The starting design is an 85-residue helical minibinder set against a cellulose synthase sequence from Variovorax, possibly a single domain of that protein.

Target: METGATFIDYYDKKSCSSQWLEFNRGMAAELSAGLPPEDLRQLFCRVGQHFAQALPIPPCRTLEELQDRFNEHWDRIDWGFTVLSEESDGVAITHACSPIAMAFGPETTGWSVGFFEGVYQAWFDSQRMPASLRVQALKTAAAQGEPRVDLRLSKVAA

Starting binder: MSEEEILEEFYGILDEILDDIFSKPEEFDSLESMKKAKNAYEKAKIAFEQKSISRMQKVAEELKNSFPLDDDKIEKLEYIINYKN

The two are predicted to dock like this:
């Protein structure tokens, strides 16, 4: 989809705040030089937890309702959107149009995805889900710089 | 017509309409309308990947309600919207 990909790239460049772009990338570069990727992923997970605490989700009865509540927050701040899908042993979480690769650099997505792990874990915890369910980003073949993150809420094997 | 053929037909229609919208970036009146087009594009891709006619119908409704489209395109979107599963 050449026309769509060109338009998305054009929009992403126009929408990213010039006040923060170089600062975010400089911070990401310094963090990457000083910390292992697994520590950075955990750091961003804790950032996601703080984010979710600031943007609470009310009790929801269905995944569709929960998706709508998530997307009220994402749409307001232009952070893309969530698609939730029920699966036999969990919930598939797709986050599309994420600004993270543009904001911090596409090379950071291997660990900056931790932000979404933290956000979604905290939001699902607020919904009276079994405590054994964990949100983990999937190692799907997302091209470098693509704004899509796939995650899954499921039981983690011991 | 098989479900796979229906999904491909609907995605083809959505893709064609989105390509037309994207081909005229100067006609967007705000960053908000550009955001809506970007999100609709990705929603259509996800709906097709998930083989979800109902999600494709929602994208068609969003396009119809969010953009000034000619009668041919509105008719095609209504074809998707009114499809019975």
């Amino acid at each position: 989809m050449e026309t769509g990909a060109t338009f998305i790239d054009y929009y992403d460049k126009k929408s990213c705040s010039s006040q923060w772009l170089e600062f975010n990338r400089g911070m990401a570069a310094e963090l990457s030089a000083g910390l292992p990727p697994e520590d950075l992923r955990q750091l961003f997970c804790r950032v996601g937890q703080h984010f979710a605490q600031a943007l609470p989700i009310p009790p929801c009865r269905t995944l569709e309702e929960l998706q709508d509540r998530f997307n009220e927050h994402w749409d307001r701040i232009d952070w893309g959107f969530t698609v939730l899908s029920e699966e036999s042993d969990g919930v598939a979480i797709t986050h599309a149009c994420s600004p993270i690769a543009m904001a911090f650099g596409p090379e950071t997505t291997g660990w900056s995805v931790g932000f979404f792990e933290g956000v979604y874990q905290a939001w699902f915890d607020s919904q009276r889900m079994p405590a054994s369910l964990r949100v983990q980003a999937l190692k799907t073949a997302a091209a470098q710089g693509e704004p899509r993150v796939d995650l899954r809420l499921s039981k983690v094997a011991a | 017509m098989s479900e796979e053929e229906i999904l491909e037909e609907f995605y083809g229609i959505l893709d064609e309409i989105l390509d037309d919208i994207f081909s005229k970036p100067e006609e967007f009146d705000s960053l908000e309308s550009m955001k809506k087009a970007k999100n609709a594009y990705e929603k259509a891709k996800i709906a097709f990947e998930q083989k979800s006619i109902s999600r494709m119908q929602k994208v068609a409704e969003e396009l119809k309600n969010s953009f000034p489209l000619d009668d041919d395109k509105i008719e095609k979107l209504e074809y998707i919207i009114n499809y019975k599963n």

Nothing here is measured; every structure and every effect is predicted.

The binder's second helix makes most of the contact. Its Met34, Ala37, Lys38 and Tyr41 lie along the target's N-terminal helix, around Phe7, Ile8 and Tyr11, while its Glu42 and Ile46 cover a target strand at Phe81 and Val83. The binder's first and third helices add contacts on either side. Each variant is made from the best design so far and compared with it.

## Variant 1: F22I/A37I

Binder Phe22 rests against target Thr3, Gly4 and Phe7, and binder Ala37 also meets Phe7. The F22I/A37I variant should bind about as well as the starting design, which stays in place. Ile22 keeps only the Phe7 contact, and Ile37 finds no steady partner. The ring at position 22 therefore seems dispensable, at least in this pairing.

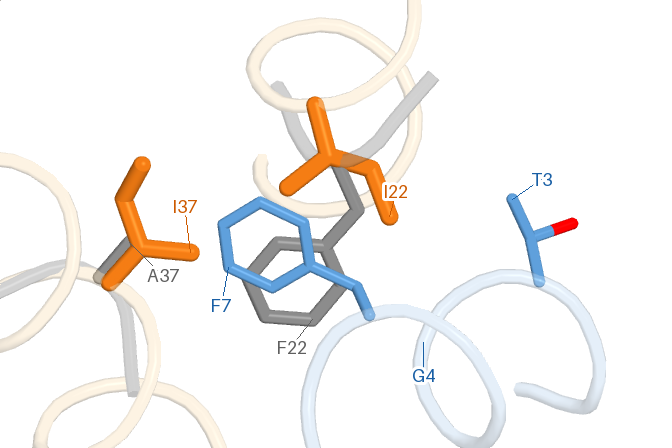
F22I/A37I, with old side chains in gray, new ones in orange, and target Thr3, Gly4 and Phe7 in blue. Here and below, any dashes link polar atoms that lie close in one sampled model; some don't hold up in repeat predictions, and the text doesn't count them.

## Variant 2: K35I/K38I

Binder Lys35 and Lys38 both touch target Tyr11 and form salt bridges to target Asp75 and Asp12, respectively. The modeled complex suggests that K35I/K38I loosens binding, so it is dropped. The variant cannot be placed reliably on the target. Isoleucine has no charge to offer these aspartates, which may account for the loss.

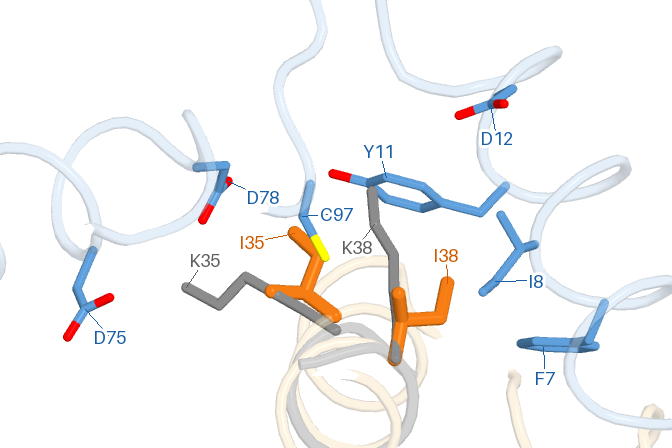
K35I/K38I near target Tyr11, Asp12, Asp75 and Asp78.

## Variant 3: Y41Q/I46N

Binder Tyr41 covers target Met1, Gly4 and Ile8, while binder Ile46 sits on target Phe81 and Val83. The model says Y41Q/I46N greatly weakens the interface. No dependable binding arrangement emerges. Polar amides are probably poor replacements on these largely nonpolar patches, though the two effects cannot be separated.

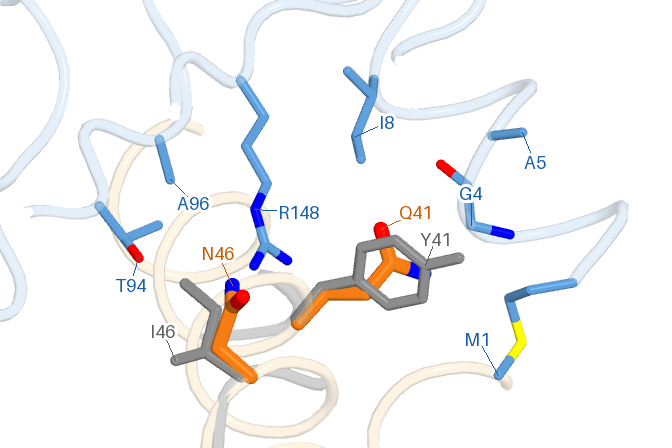
Y41Q/I46N laid onto the earlier design's pose, near target Met1, Gly4, Ile8 and Thr94.

## Variant 4: L31F/I46M

Binder Leu31 only grazes target Tyr11 and Lys14, and binder Ile46 lies on target Phe81 and Val83. With L31F/I46M, the binder is predicted to bind more weakly than the starting design. Phe31 settles against target Tyr11, Lys14 and Asp78, and Met46 adds target Thr94. However, binder Phe28 loses target Phe7 and binder Tyr41 loses target Gly4, so the new side chains may disturb the fit elsewhere.

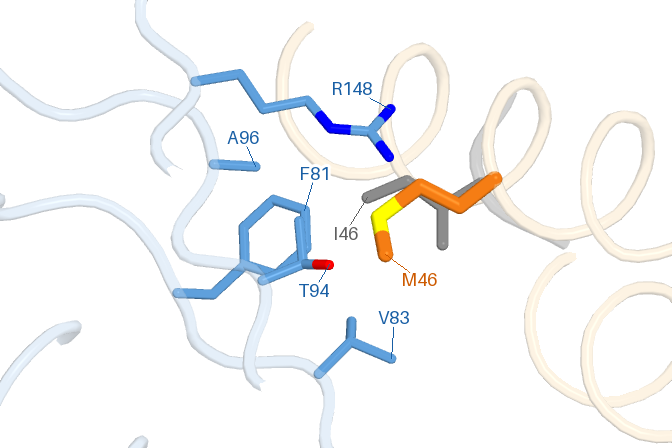
I46M beside target Phe81, Val83 and Thr94.

## Variant 5: E42W/K43I

Binder Glu42 touches target Phe81 and Cys97, and binder Lys43 shares Phe81. The E42W/K43I variant should bind less tightly than the starting design. Both positions keep their partners, and Trp42 extends to target Ile8, Glu146 and Pro147, while binder Ala37 leaves target Phe7. These mostly added contacts do not explain the result.

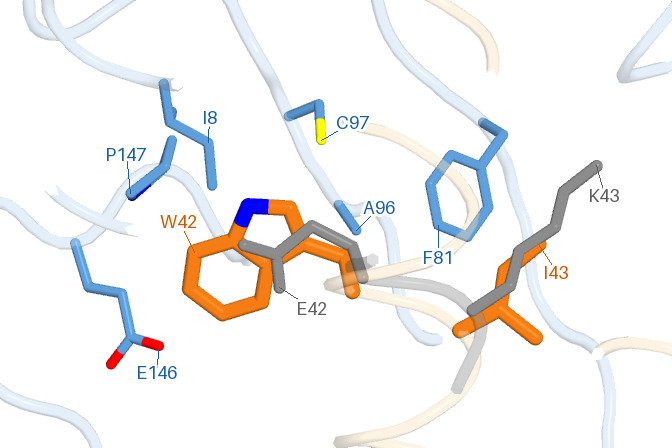
E42W/K43I among target Ile8, Phe81, Cys97 and Glu146.

## Variant 6: D15S/F22M

In the binder's first helix, Asp15 meets target Met1, and Phe22 meets target Thr3, Gly4 and Phe7. The modeled complex suggests that D15S/F22M tightens binding, making this the best design so far. Ser15 has no steady contact, and Met22 keeps Gly4 and Phe7. Binder Pro25 now reaches target Phe7 and Tyr10, and binder Leu31 reaches target Tyr11, although the salt bridge to target Asp12 disappears. Flexible methionine may let this region settle closer, but either substitution could be responsible.

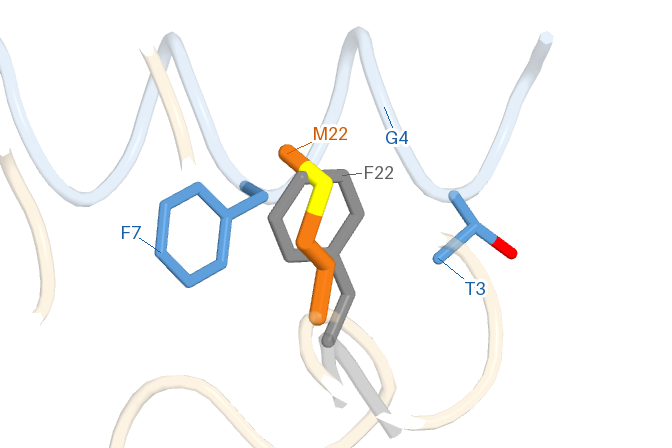
F22M beside target Thr3, Gly4 and Phe7.

## Variant 7: M22Y/I46H

Binder Met22 lies against target Gly4 and Phe7, and binder Ile46 against target Phe81 and Val83. The model says M22Y/I46H weakens the interface severely. The variant's placement is too uncertain to assign contacts. As with asparagine earlier, a polar side chain at position 46 probably suits the hydrophobic strand poorly, and Tyr22 may add to the cost.

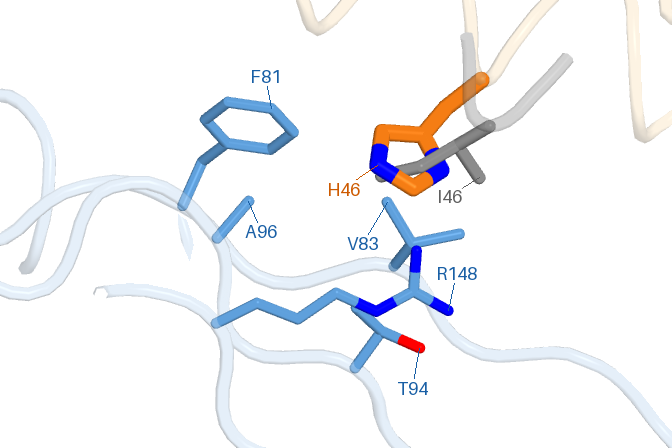
I46H near target Phe81, Val83 and Thr94.

## Variant 8: M22W/R55W

Binder Met22 touches target Gly4 and Phe7, while binder Arg55 hydrogen-bonds to the backbone of target Leu84. With M22W/R55W, the binder is expected to bind far more weakly than the best design so far. The model finds no convincing way to seat it. Tryptophan may be too bulky at position 22, or unable to reproduce arginine's hydrogen bond at 55.

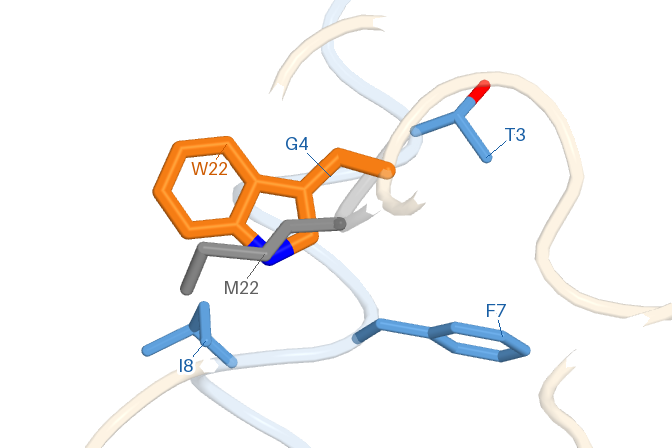
M22W near target Thr3, Gly4, Phe7 and Ile8.

## Variant 9: M34Y/E42M

Binder Met34 nestles among target Phe7, Tyr10 and Tyr11, and binder Glu42 lies on target Phe81 and Cys97. The M34Y/E42M variant should bind more tightly, and it becomes the best design so far. The binder shifts: Tyr34 keeps only Tyr11, and Met42 adds target Arg148. Binder Lys35 and Lys38 gain salt bridges to target Asp78 and Asp12, while binder Pro25 and Phe28 lift off target Phe7. Removing a charge from the nonpolar patch under position 42 plausibly helps, though that change is not tested alone.

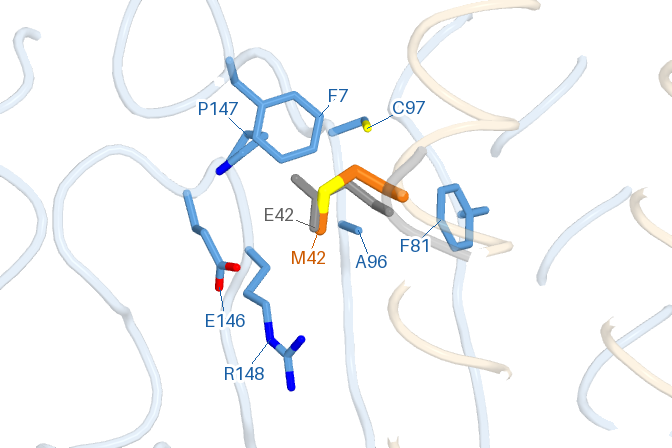
E42M among target Phe81, Ala96, Cys97 and Arg148.

## Variant 10: K38R/I46V

Binder Lys38 now pairs with target Asp12 and touches Cys97, and binder Ile46 spans target Phe81, Val83 and Thr94. The modeled complex suggests that K38R/I46V loosens binding. Arg38 loses the salt bridge, and Val46 reaches only Val83. Both substitutions are conservative, so length and shape seem to matter beyond charge or hydrophobicity.

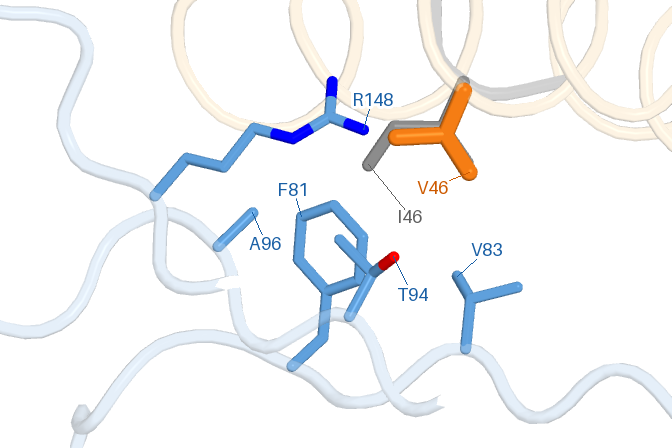
I46V beside target Phe81, Val83 and Thr94.

## Variant 11: D19Q/Q50W

Binder Asp19 just brushes target Gly4, and binder Gln50 hydrogen-bonds to target Ser85. The model says D19Q/Q50W weakens the interface. Gln19 makes no lasting contact, while Trp50 spreads over target Val83, Leu84, Ser85 and Thr94. The extra packing may not repay the lost hydrogen bond.

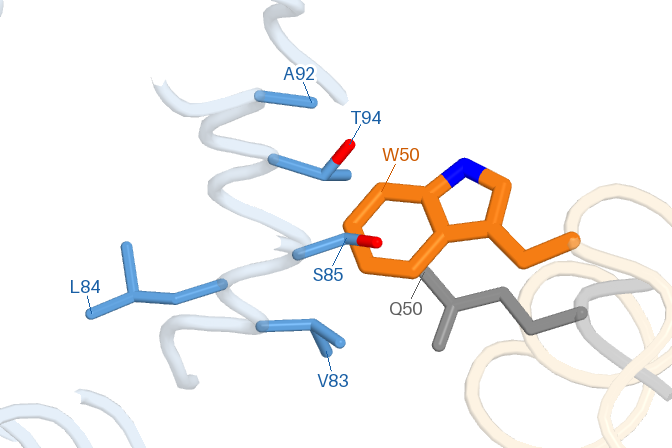
Q50W beside target Val83, Leu84, Ser85 and Thr94.

## Variant 12: L7V/Y34S

Binder Leu7 has no regular target partner, and binder Tyr34 leans on target Tyr11. With L7V/Y34S, the binder is predicted to bind more weakly than the best design so far. Ser34 still touches Tyr11, but the pose moves and binder Leu31 loses that ring. Serine may be too small and polar for this aromatic surface, and Val7 could alter the binder's own packing.

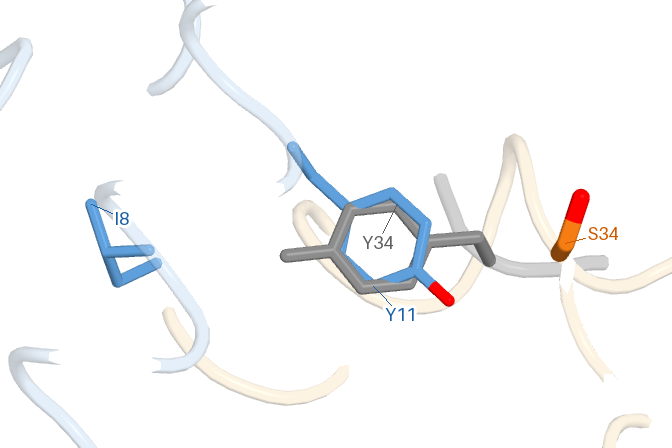
Y34S beside target Ile8 and Tyr11.

## Variant 13: Y34M/A44L

Binder Tyr34 contacts target Tyr11, and binder Ala44 has no steady contact with the target. The Y34M/A44L variant should bind more tightly, and it becomes the best design so far. The pose shifts, and the restored Met34 meets target Phe7, Tyr10 and Tyr11, while Leu44 skims target Met1. Binder Pro25 returns to target Phe7 and Tyr10, although the two salt bridges gained in variant 9 are lost. Fuller coverage of the aromatic rings probably helps, but Leu44 may also contribute.

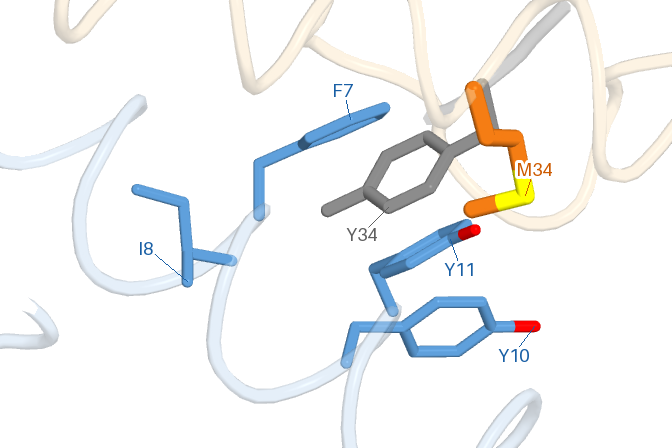
Y34M among target Phe7, Ile8, Tyr10 and Tyr11.

## Variant 14: K38L/K45E

Binder Lys38 now lies across target Phe7 and Tyr11 and pairs with target Asp78, while binder Lys45 pairs with target Glu146. The modeled complex suggests that K38L/K45E loosens binding. Leu38 adds packing on target Ile8 and Cys97 but cannot form a salt bridge, and Glu45 puts a negative charge beside Glu146. Poorer charge matching is the likely cause.

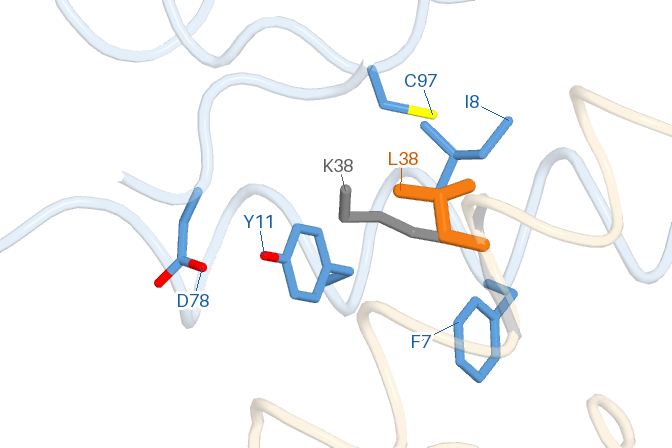
K38L among target Phe7, Ile8, Tyr11, Asp78 and Cys97.

## Variant 15: A37L/E49M

Binder Ala37 touches target Phe7, and binder Glu49 forms a salt bridge with target Arg148. The model says A37L/E49M weakens the interface. Leu37 stays on Phe7, and Met49 rests against Arg148. Neutral packing probably cannot replace the charge pair, though the larger Leu37 may share the blame.

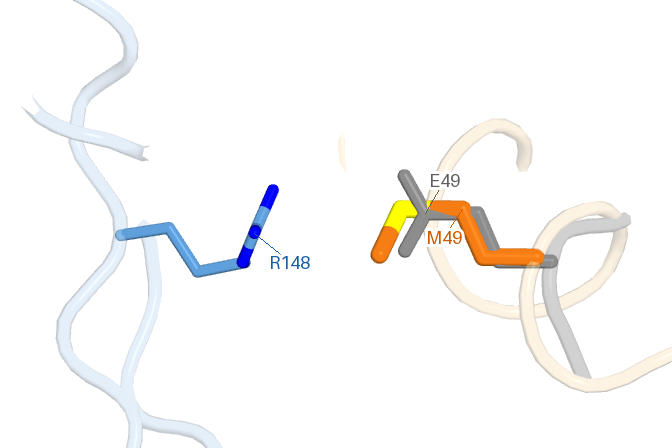
E49M beside target Arg148.

## Variant 16: L31K/M42I

Binder Leu31 meets target Tyr11 and Lys14, and binder Met42 fits among target Ile8, Phe81, Ala96, Cys97 and Arg148. With L31K/M42I, the binder is expected to bind more weakly than the best design so far. Lys31 touches target Tyr11 and Ser15 and hydrogen-bonds to the Lys14 backbone. Ile42 gains target Glu146 but loses Ala96 and Arg148, suggesting that a shorter, branched side chain fills this site less well.

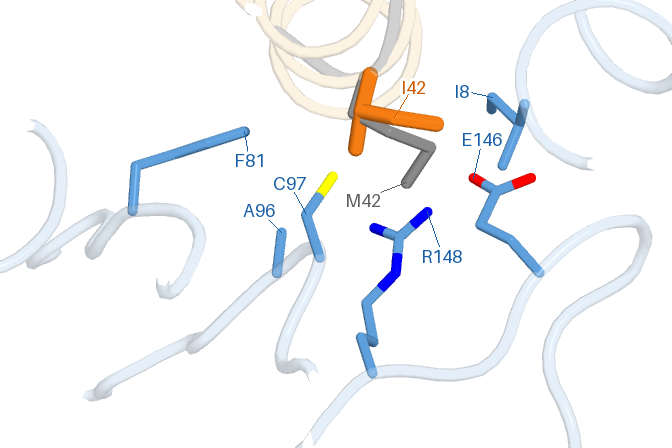
M42I among target Ile8, Phe81, Ala96, Cys97 and Arg148.

## Variant 17: E26L/F28P

In the binder's first loop, Glu26 lightly touches target Tyr10, and Phe28 rests on target Phe7. The E26L/F28P variant should bind less tightly than the best design so far. Leu26 reaches target Phe7, Tyr10 and Tyr11, but Pro28 has no stable contact, and binder Pro25 and Met34 both lose Tyr10. The pair may reshape the loop at the expense of existing packing.

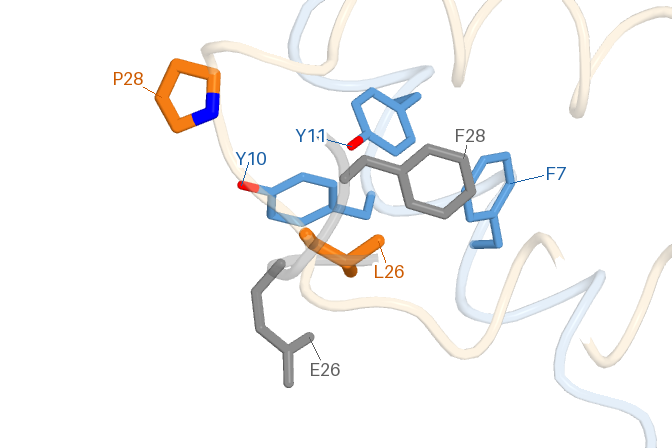
E26L/F28P near target Phe7, Tyr10 and Tyr11.

## Variant 18: M22R/K58Y

Binder Met22 sits on target Gly4 and Phe7, and binder Lys58 pairs with target Glu64. The modeled complex suggests that M22R/K58Y loosens binding sharply. Arg22 moves to target Ile8, Tyr58 finds no steady partner, and binder Lys35 lets go of target Asp75. Placing a charge on a nonpolar patch while losing salt bridges probably explains the drop.

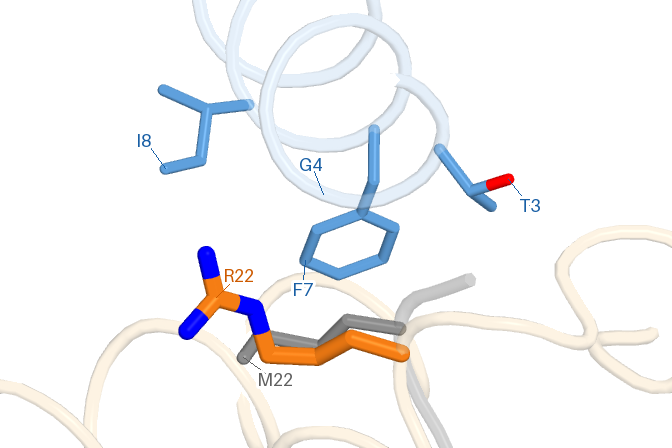
M22R near target Thr3, Gly4, Phe7 and Ile8.

## The final design

The best design overall is variant 13, which is predicted to bind far better than the start. It carries D15S/F22M/E42M/A44L, with position 34 back at methionine.

Final binder: MSEEEILEEFYGILSEILDDIMSKPEEFDSLESMKKAKNAYMKLKIAFEQKSISRMQKVAEELKNSFPLDDDKIEKLEYIINYKN

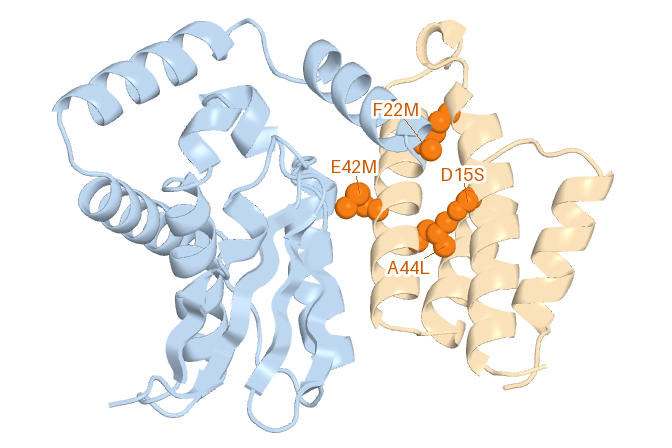
The final complex, with the target in pale blue, the binder in pale orange, and side chains that differ from the start as orange spheres.

## What this target wants

Because substitutions come in pairs, preferences at single positions remain inferences. The predictions favor flexible, nonpolar side chains on two target surfaces. Around target Phe7, Tyr10 and Tyr11, these are binder Met22 and Met34, supported by Pro25, Phe28, Leu31 and a small Ala37, with Tyr41 covering the target's N-terminus. Around target Phe81, Val83 and Cys97, they are binder Met42 and Ile46. Every variant that replaces Ile46 fares worse.

Bordering these surfaces, the predictions favor matched charges: binder Lys35, Lys38, Lys45 and Lys58 face target Asp75, Asp78, Glu146 and Glu64, respectively, and binder Glu49 faces target Arg148. Binder Gln50 and Arg55 supply hydrogen bonds along the target strand at Leu84 and Ser85.

They disfavor polar residues at binder position 46, tyrosine, tryptophan or arginine at 22, and giving up those salt bridges and hydrogen bonds for hydrophobic bulk, even when the new side chain touches more of the target.